# Nanobody variants against a NifU family protein

The binder covered a helical, largely nonpolar surface edged with arginines on a NifU family protein from Hyphomicrobiales. All structures and binding effects here were computed; none were measured.

Target: MSGLSFDIAASGTDDAPAPDARQVLEALDEVRRRIRAHAGDIEVVSISADREVTLAFTGTCVACPAQAMTVGAAVLPAVEKLAGVRTVSVQGMTVSPASVRRIRAMFG

Starting nanobody: QVQLVESGGGLVQPRGSLRLSCAASGFTSSIFFMSWYRQAPGKEREMVSTILWFLGITNYSDSVKGRFTISRDNAKNTVYLHMNSLKPEDTAVYYCNAYTEDSEPWGQGTQVTVSS

Co-folded model of the target and the binder:
């Protein structure tokens, strides 16, 4: 499975350092509670000096509209609130990036 | 294939209220979100409100915030638009739309007319 990458609006955040994993997980805390109710989770795989945050789905969400909904309507909006993030990459997705982008546009 | 049937449109006085319904059939869990759009004569179709199917997160256009409420009934695969404090500028054909994994069906529309 390939990862999917999403650009984050960089208005006014170029001065901020990249977040650490704790800051990312805190931003995702409410999202992760929702996912765990469905036997899934998200973890931070890496955070690069280029301000790319790489996340991965874990657990059992296979062919799942919930992935697209979760990433588009909850994960990306939550990470957009962090300073110092340019790109979010999500591994383990099985849905079209077009669906995620459409959901992001409608709810983000 | 998901099919959408709207109901509940009609003629109402200003400051009145109306509830639209949109029933989805096709009995799949592939719906990502459902939305209400509207189109007044001579204008482009515009988004009114949308609701995320799985998580229930909602969004509204600025022109209807605080007056309209979108909701859904998972057991019936039905979405509702509760319209309050109606104004003449809310007069339009209201369309239900779904965004699914493989299609974006539209309903046939229901007319809402707000007149003094």
């Amino acid at each position: 499975m390939s990862g999917l990458s999403f650009d984050i609006a960089a208005s006014g955040t170029d001065d901020a350092p990249a977040p650490d994993a704790r800051q990312v997980l805190e931003a995702l805390d409410e999202v992760r509670r929702r996912i765990r109710a469905h036997a899934g989770d998200i973890e931070v795989v890496s955070i690069s000096a280029d301000r790319e945050v790489t996340l991965a789905f874990t657990g059992t969400c296979v062919a799942c509209p919930a992935q697209a909904m979760t990433v588009g309507a909850a994960v990306l909006p939550a990470v957009e609130k962090l300073a110092g993030v340019r790109t979010v990459s999500v591994q383990g997705m099985t849905v079209s990036p077009a669906s995620v982008r459409r959901i992001r546009a409608m709810f983000g | 294939q998901v099919q959408l049937v709207e109901s509940g449109g009609g003629l109402v006085q200003p400051r009145g209220s109306l509830r639209l319904s949109c029933a989805a059939s096709g009995f799949t869990s592939s719906i990502f979100f459902m939305s209400w759009y509207r189109q007044a004569p001579g204008k482009e179709r515009e988004m009114v409100s949308t609701i995320l199917w799985f998580l229930g997160i909602t969004n509204y256009s600025d022109s209807v915030k605080g007056r309209f409420t979108i909701s859904r009934d998972n057991a019936k695969n039905t979405v509702y638009l509760h319209m309050n404090s109606l104004k003449p500028e809310d007069t339009a054909v209201y369309y239900c739309n779904a965004y699914t994994e493989d299609s974006e069906p539209w309903g046939q529309g229901t007319q809402v007319t707000v007149s003094s």

Numbering runs sequentially along each chain rather than by an antibody scheme. Replacements always refer to the binder. Each variant was built on the current lead, initially the starting nanobody, which changed only where stated.

## L55P

Binder L55, in CDR2, grazed target M69 and T70. Scoring L55P suggested better binding, and it became the current lead. Proline only brushed target R34, so contacts explained little; its ring may have steadied the loop.

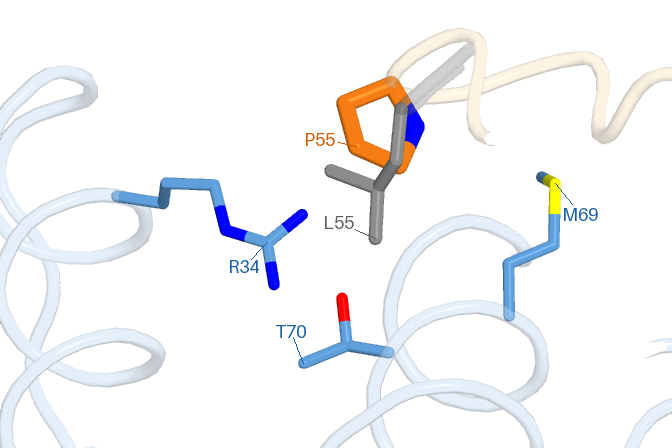
L55P near target R34, M69 and T70, with the old side chain gray, the new one orange and target residues blue. In every panel, a dashed line is a polar contact in that particular model; only those that persist from model to model count as bonds in the text.

## F32Y/P55L/E104D

In CDR1, binder F32 packed against target P65, A68, M69, S99 and I103. Binder P55 brushed target R34, and E104 in CDR3 formed a salt bridge with target R102. Binding was expected to fall sharply relative to the current lead. No reliable pose emerged. An added hydroxyl might have fitted poorly among the mostly nonpolar neighbors of position 32, but it was not tested alone.

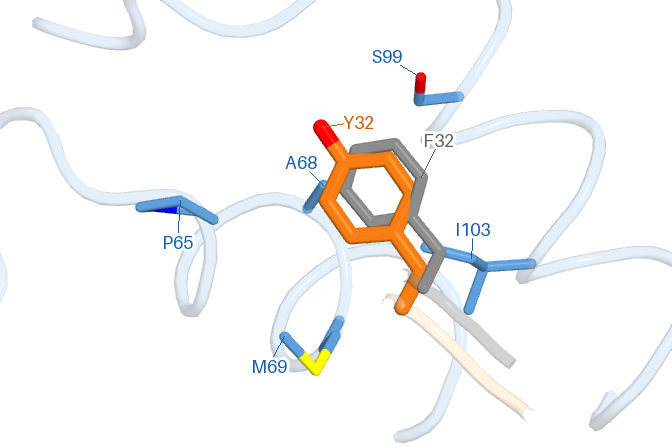
F32Y beside target P65, A68, M69, S99 and I103.

## F32S/F54G

Binder F32 and F54, the latter in CDR2, both met target M69, and F54 also lay against target H38. In the prediction, this variant seemed to bind far less strongly than the current lead. Its placement was uncertain, plausibly because losing both rings removed much nonpolar surface.

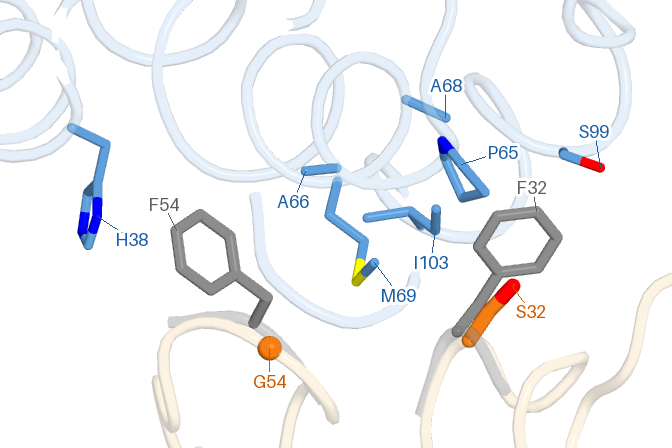
F32S/F54G laid onto the earlier pose, near target H38, P65, M69 and I103.

## Y99F

Binder Y99, in CDR3, rested on target S99 and R102. Scoring Y99F suggested essentially unchanged binding, and it was not kept. Phenylalanine held the same contacts, implying that the hydroxyl contributed little.

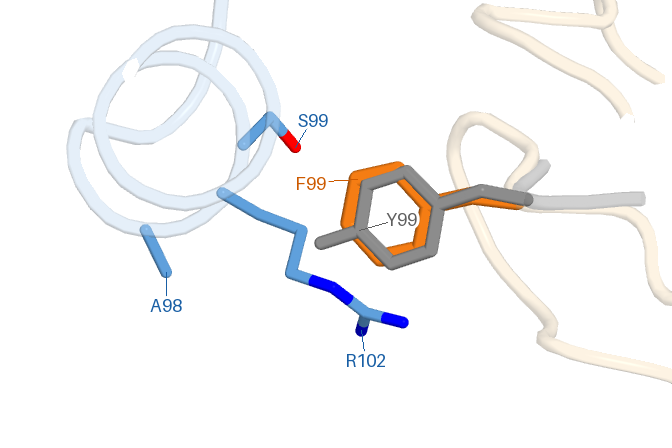
Y99F beside target A98, S99 and R102.

## T50L

Binder T50, in CDR2, sat against target M106 and F107. With leucine there, binding was expected to drop steeply. The model found no dependable arrangement, perhaps because the longer side chain lacked room.

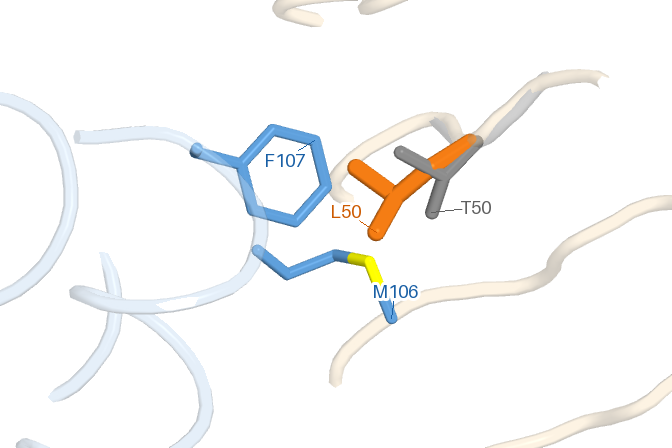
T50L laid onto the earlier pose, near target M106 and F107.

## F32H/P55N

Binder F32 occupied the patch around target M69 and I103, while P55 skimmed target R34. The variant appeared, by computation, to bind much more weakly than the current lead. It could not be placed with confidence. Histidine's polar ring may have suited the patch poorly, or asparagine may have loosened CDR2.

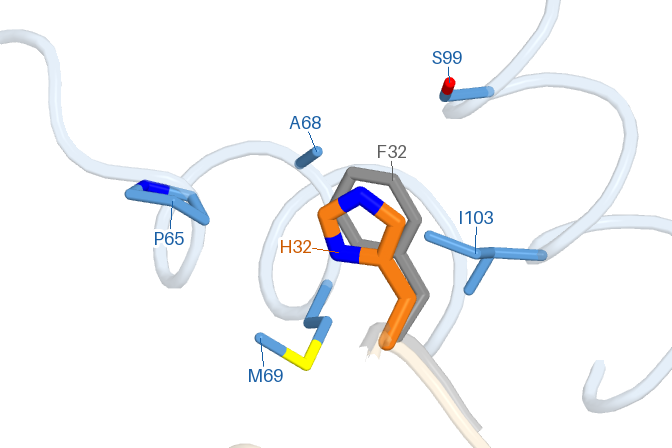
F32H laid onto the earlier pose, near target P65, M69 and I103.

## F32I/P55Y

Binder F32 spanned the target from P65 to I103, and P55 lightly touched target R34. Scoring this pair suggested poorer binding. Binder I32 retained only target M69 and I103, and binder S30 lost target P65. The new tyrosine packed on target M69 and T70 and hydrogen-bonded to T70, which apparently did not offset the thinner CDR1 packing or the loss of proline.

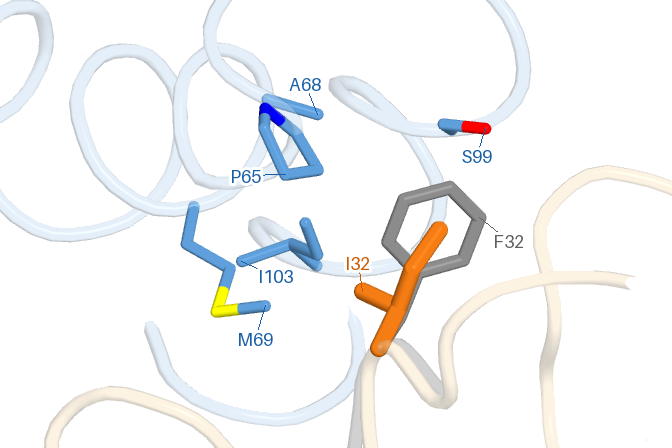
F32I beside target P65, A68, M69, S99 and I103.

## F32L/T50M/F54N

Binder F32 and F54 flanked target M69, and T50 met target M106 and F107. Binding was expected to decrease greatly relative to the current lead. No credible pose remained. Crowding at position 50 and the loss of both rings were each possible causes.

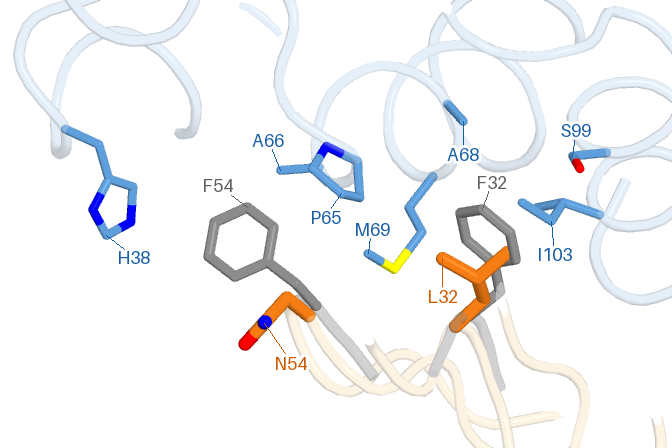
F32L/F54N laid onto the earlier pose, near target H38, P65, M69 and I103.

## I31F/F32L/F54W

Binder I31, in CDR1, grazed target M69, which F32 and F54 both packed against. This variant seemed to bind less strongly in the model. Binder F31 still only grazed M69, and L32 kept just target I103, which binder L52 now also touched. Tryptophan reached target R34 as well as H38 and M69. The reduced coverage at position 32 may have outweighed that gain.

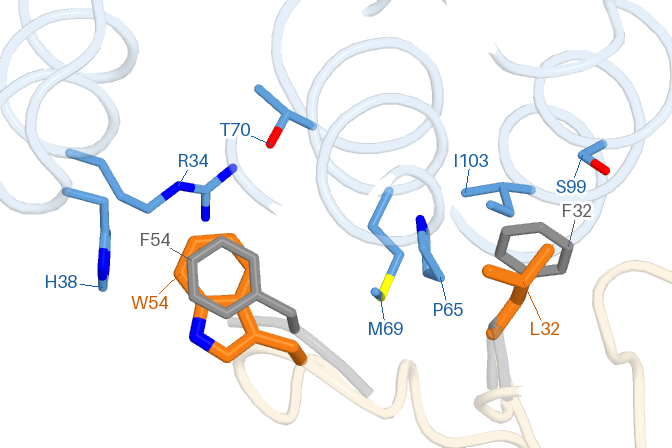
F32L/F54W beside target R34, H38, M69 and I103.

## P55R

Binder P55 lay at the edge of target R34. Scoring P55R suggested much poorer binding. No convincing complex formed. Leucine and tyrosine had both allowed a pose here, so charge repulsion from R34 was a likelier cause than size alone.

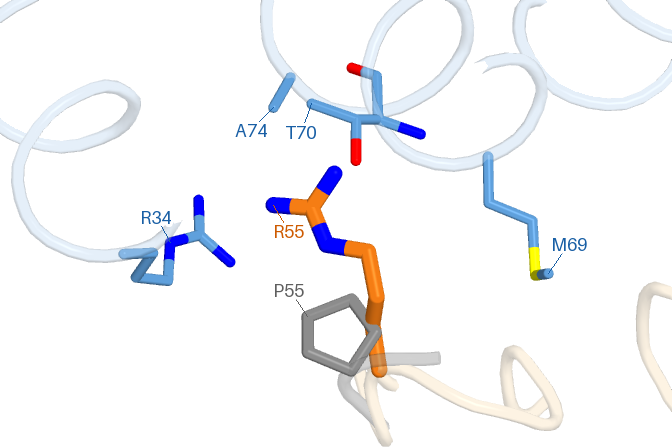
P55R laid onto the earlier pose, near target R34, M69, T70 and A74.

## F33S

Binder F33, in CDR1, packed against target R102, I103, M106 and F107. With serine in its place, binding was expected to fall far below that of the current lead. The pose became unreliable, probably because a small polar side chain could not cover this largely hydrophobic stretch of helix.

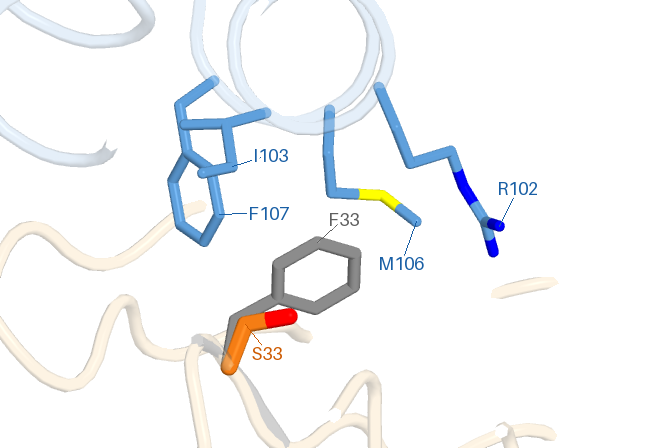
F33S laid onto the earlier pose, near target R102, I103, M106 and F107.

## S30P/S103A/E104D

Binder S30 touched target P65, binder S103 in CDR3 had no steady partner, and E104 paired with target R102. The variant seemed, as modelled, to bind about as strongly as the current lead and was not kept. Proline still met P65, and alanine made no lasting contact. The shorter aspartate scarcely reached R102, but binder E101 gained hydrogen bonds to target S99 and the backbone of target S96, possibly compensating.

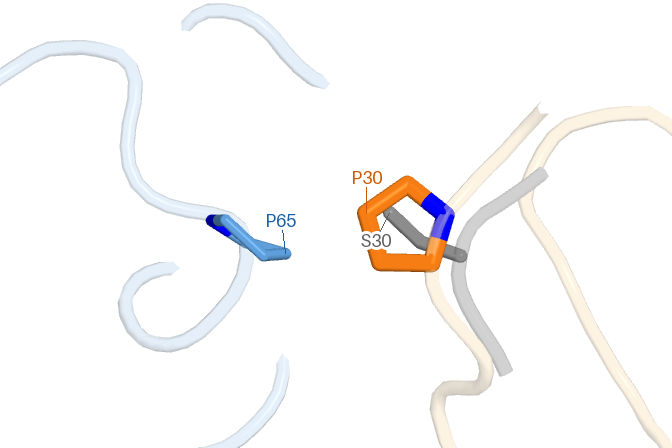
S30P beside target P65.

## F54Y/I57F

Binder F54 lay against target H38 and M69, while I57 in CDR2 only skimmed target R34, A73 and F107. Scoring F54Y/I57F suggested better binding, and it became the current lead. Tyrosine kept the earlier packing, added target A66 and hydrogen-bonded to H38. Binder F57 settled onto R34 and A73, although binder F32 lost target P65. Either the hydrogen bond or the fuller packing could have accounted for the gain.

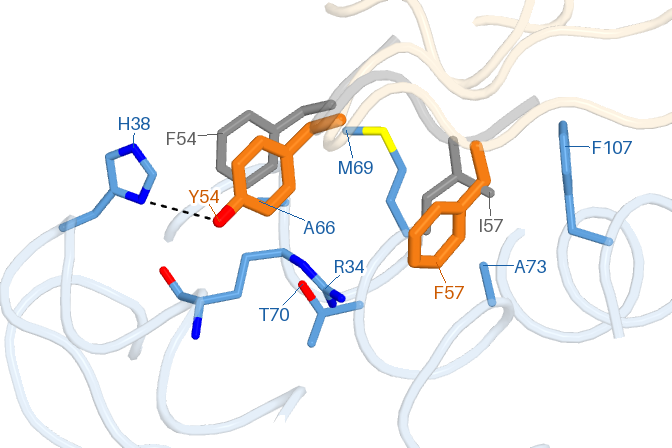
F54Y/I57F beside target R34, H38, A66, M69 and A73.

## T50H

Binder T50 still abutted target M106 and F107. With histidine, binding was expected to decrease sharply. As with leucine, no trustworthy pose emerged, suggesting that this site had little room for bulk, whether polar or nonpolar.

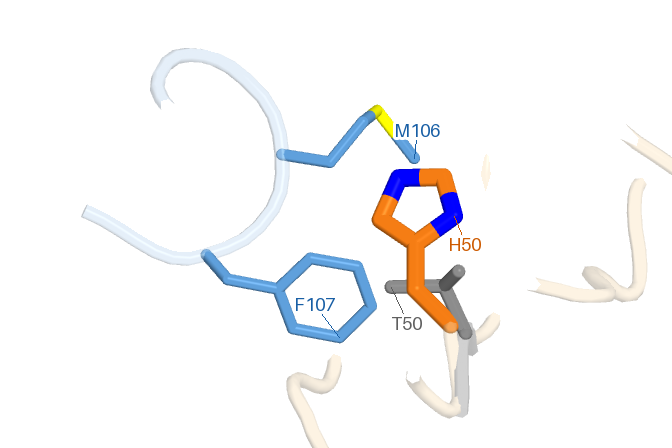
T50H laid onto the earlier pose, near target M106 and F107.

## T50S/Y99F/S103A

Binder T50 contacted target M106 and F107, binder Y99 contacted target S99 and R102, and binder S103 had no stable contact. In the prediction, this variant seemed to bind more strongly, and it became the current lead. The replaced positions kept the same partners. Binder N59 gained packing on target F107, while F57 lost target R34. The smaller serine may have let CDR2 settle closer to F107, but T50S was not tested alone.

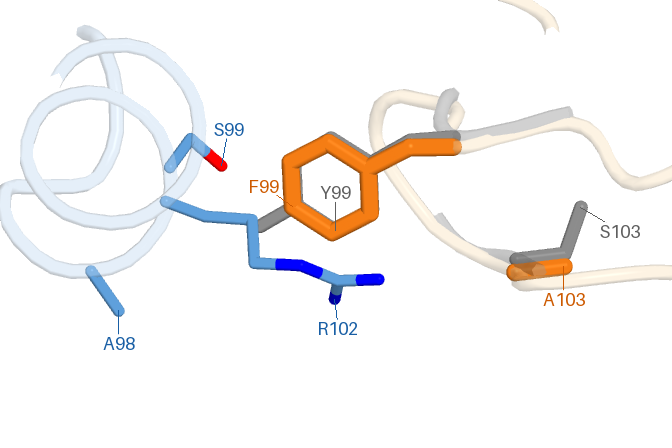
Y99F/S103A shown with target A98, S99 and R102.

## F32Q/S50T/F57I

Binder F32 covered target A68, M69, S99 and I103; S50 met target M106 and F107; and F57 rested on target A73. Scoring this variant suggested far poorer binding. Glutamine held only M69 and I103, threonine kept serine's partners, and isoleucine merely brushed A73 and F107. Binder N59 lost its packing on F107, although binder L52 gained target I103 and E101 hydrogen-bonded to target S99. A polar amide on the nonpolar patch probably hurt, though the two reversions may also have contributed.

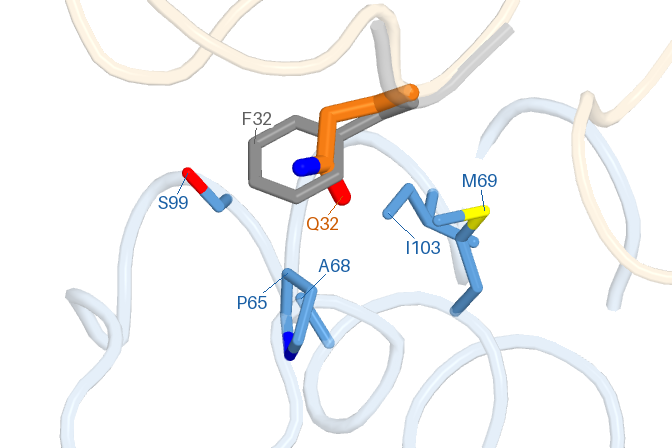
F32Q beside target P65, A68, M69, S99 and I103.

## What this target wants

The best design carried T50S/F54Y/L55P/I57F/Y99F/S103A. It was predicted to bind far better than the starting nanobody, with moderate confidence in its interface.

Final nanobody: QVQLVESGGGLVQPRGSLRLSCAASGFTSSIFFMSWYRQAPGKEREMVSSILWYPGFTNYSDSVKGRFTISRDNAKNTVYLHMNSLKPEDTAVYYCNAFTEDAEPWGQGTQVTVSS

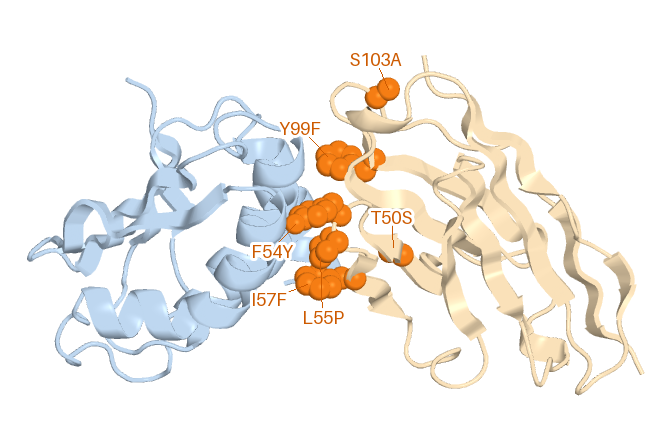
The final complex, with the target pale blue, the binder pale orange and side chains that differ from the start as orange spheres.

The predictions favored phenylalanine at binder positions 32 and 33, covering the patch formed by target M69, I103, M106 and F107. Every variant replacing F32 fared worse, though each carried other changes. In CDR2, they favored a small side chain at 50, proline at 55, and the pairing of Y54 near target H38 with F57 on target A73. Binder L52 supplied packing on target M69 and F107, and N59 a hydrogen bond to the target M106 backbone. Either tyrosine or phenylalanine served at binder position 99, and the salt bridge from binder E104 to target R102 persisted without being shown to be essential.

The predictions argued against bulk at binder position 50, positive charge at 55, and smaller or more polar substitutes for the CDR1 phenylalanines.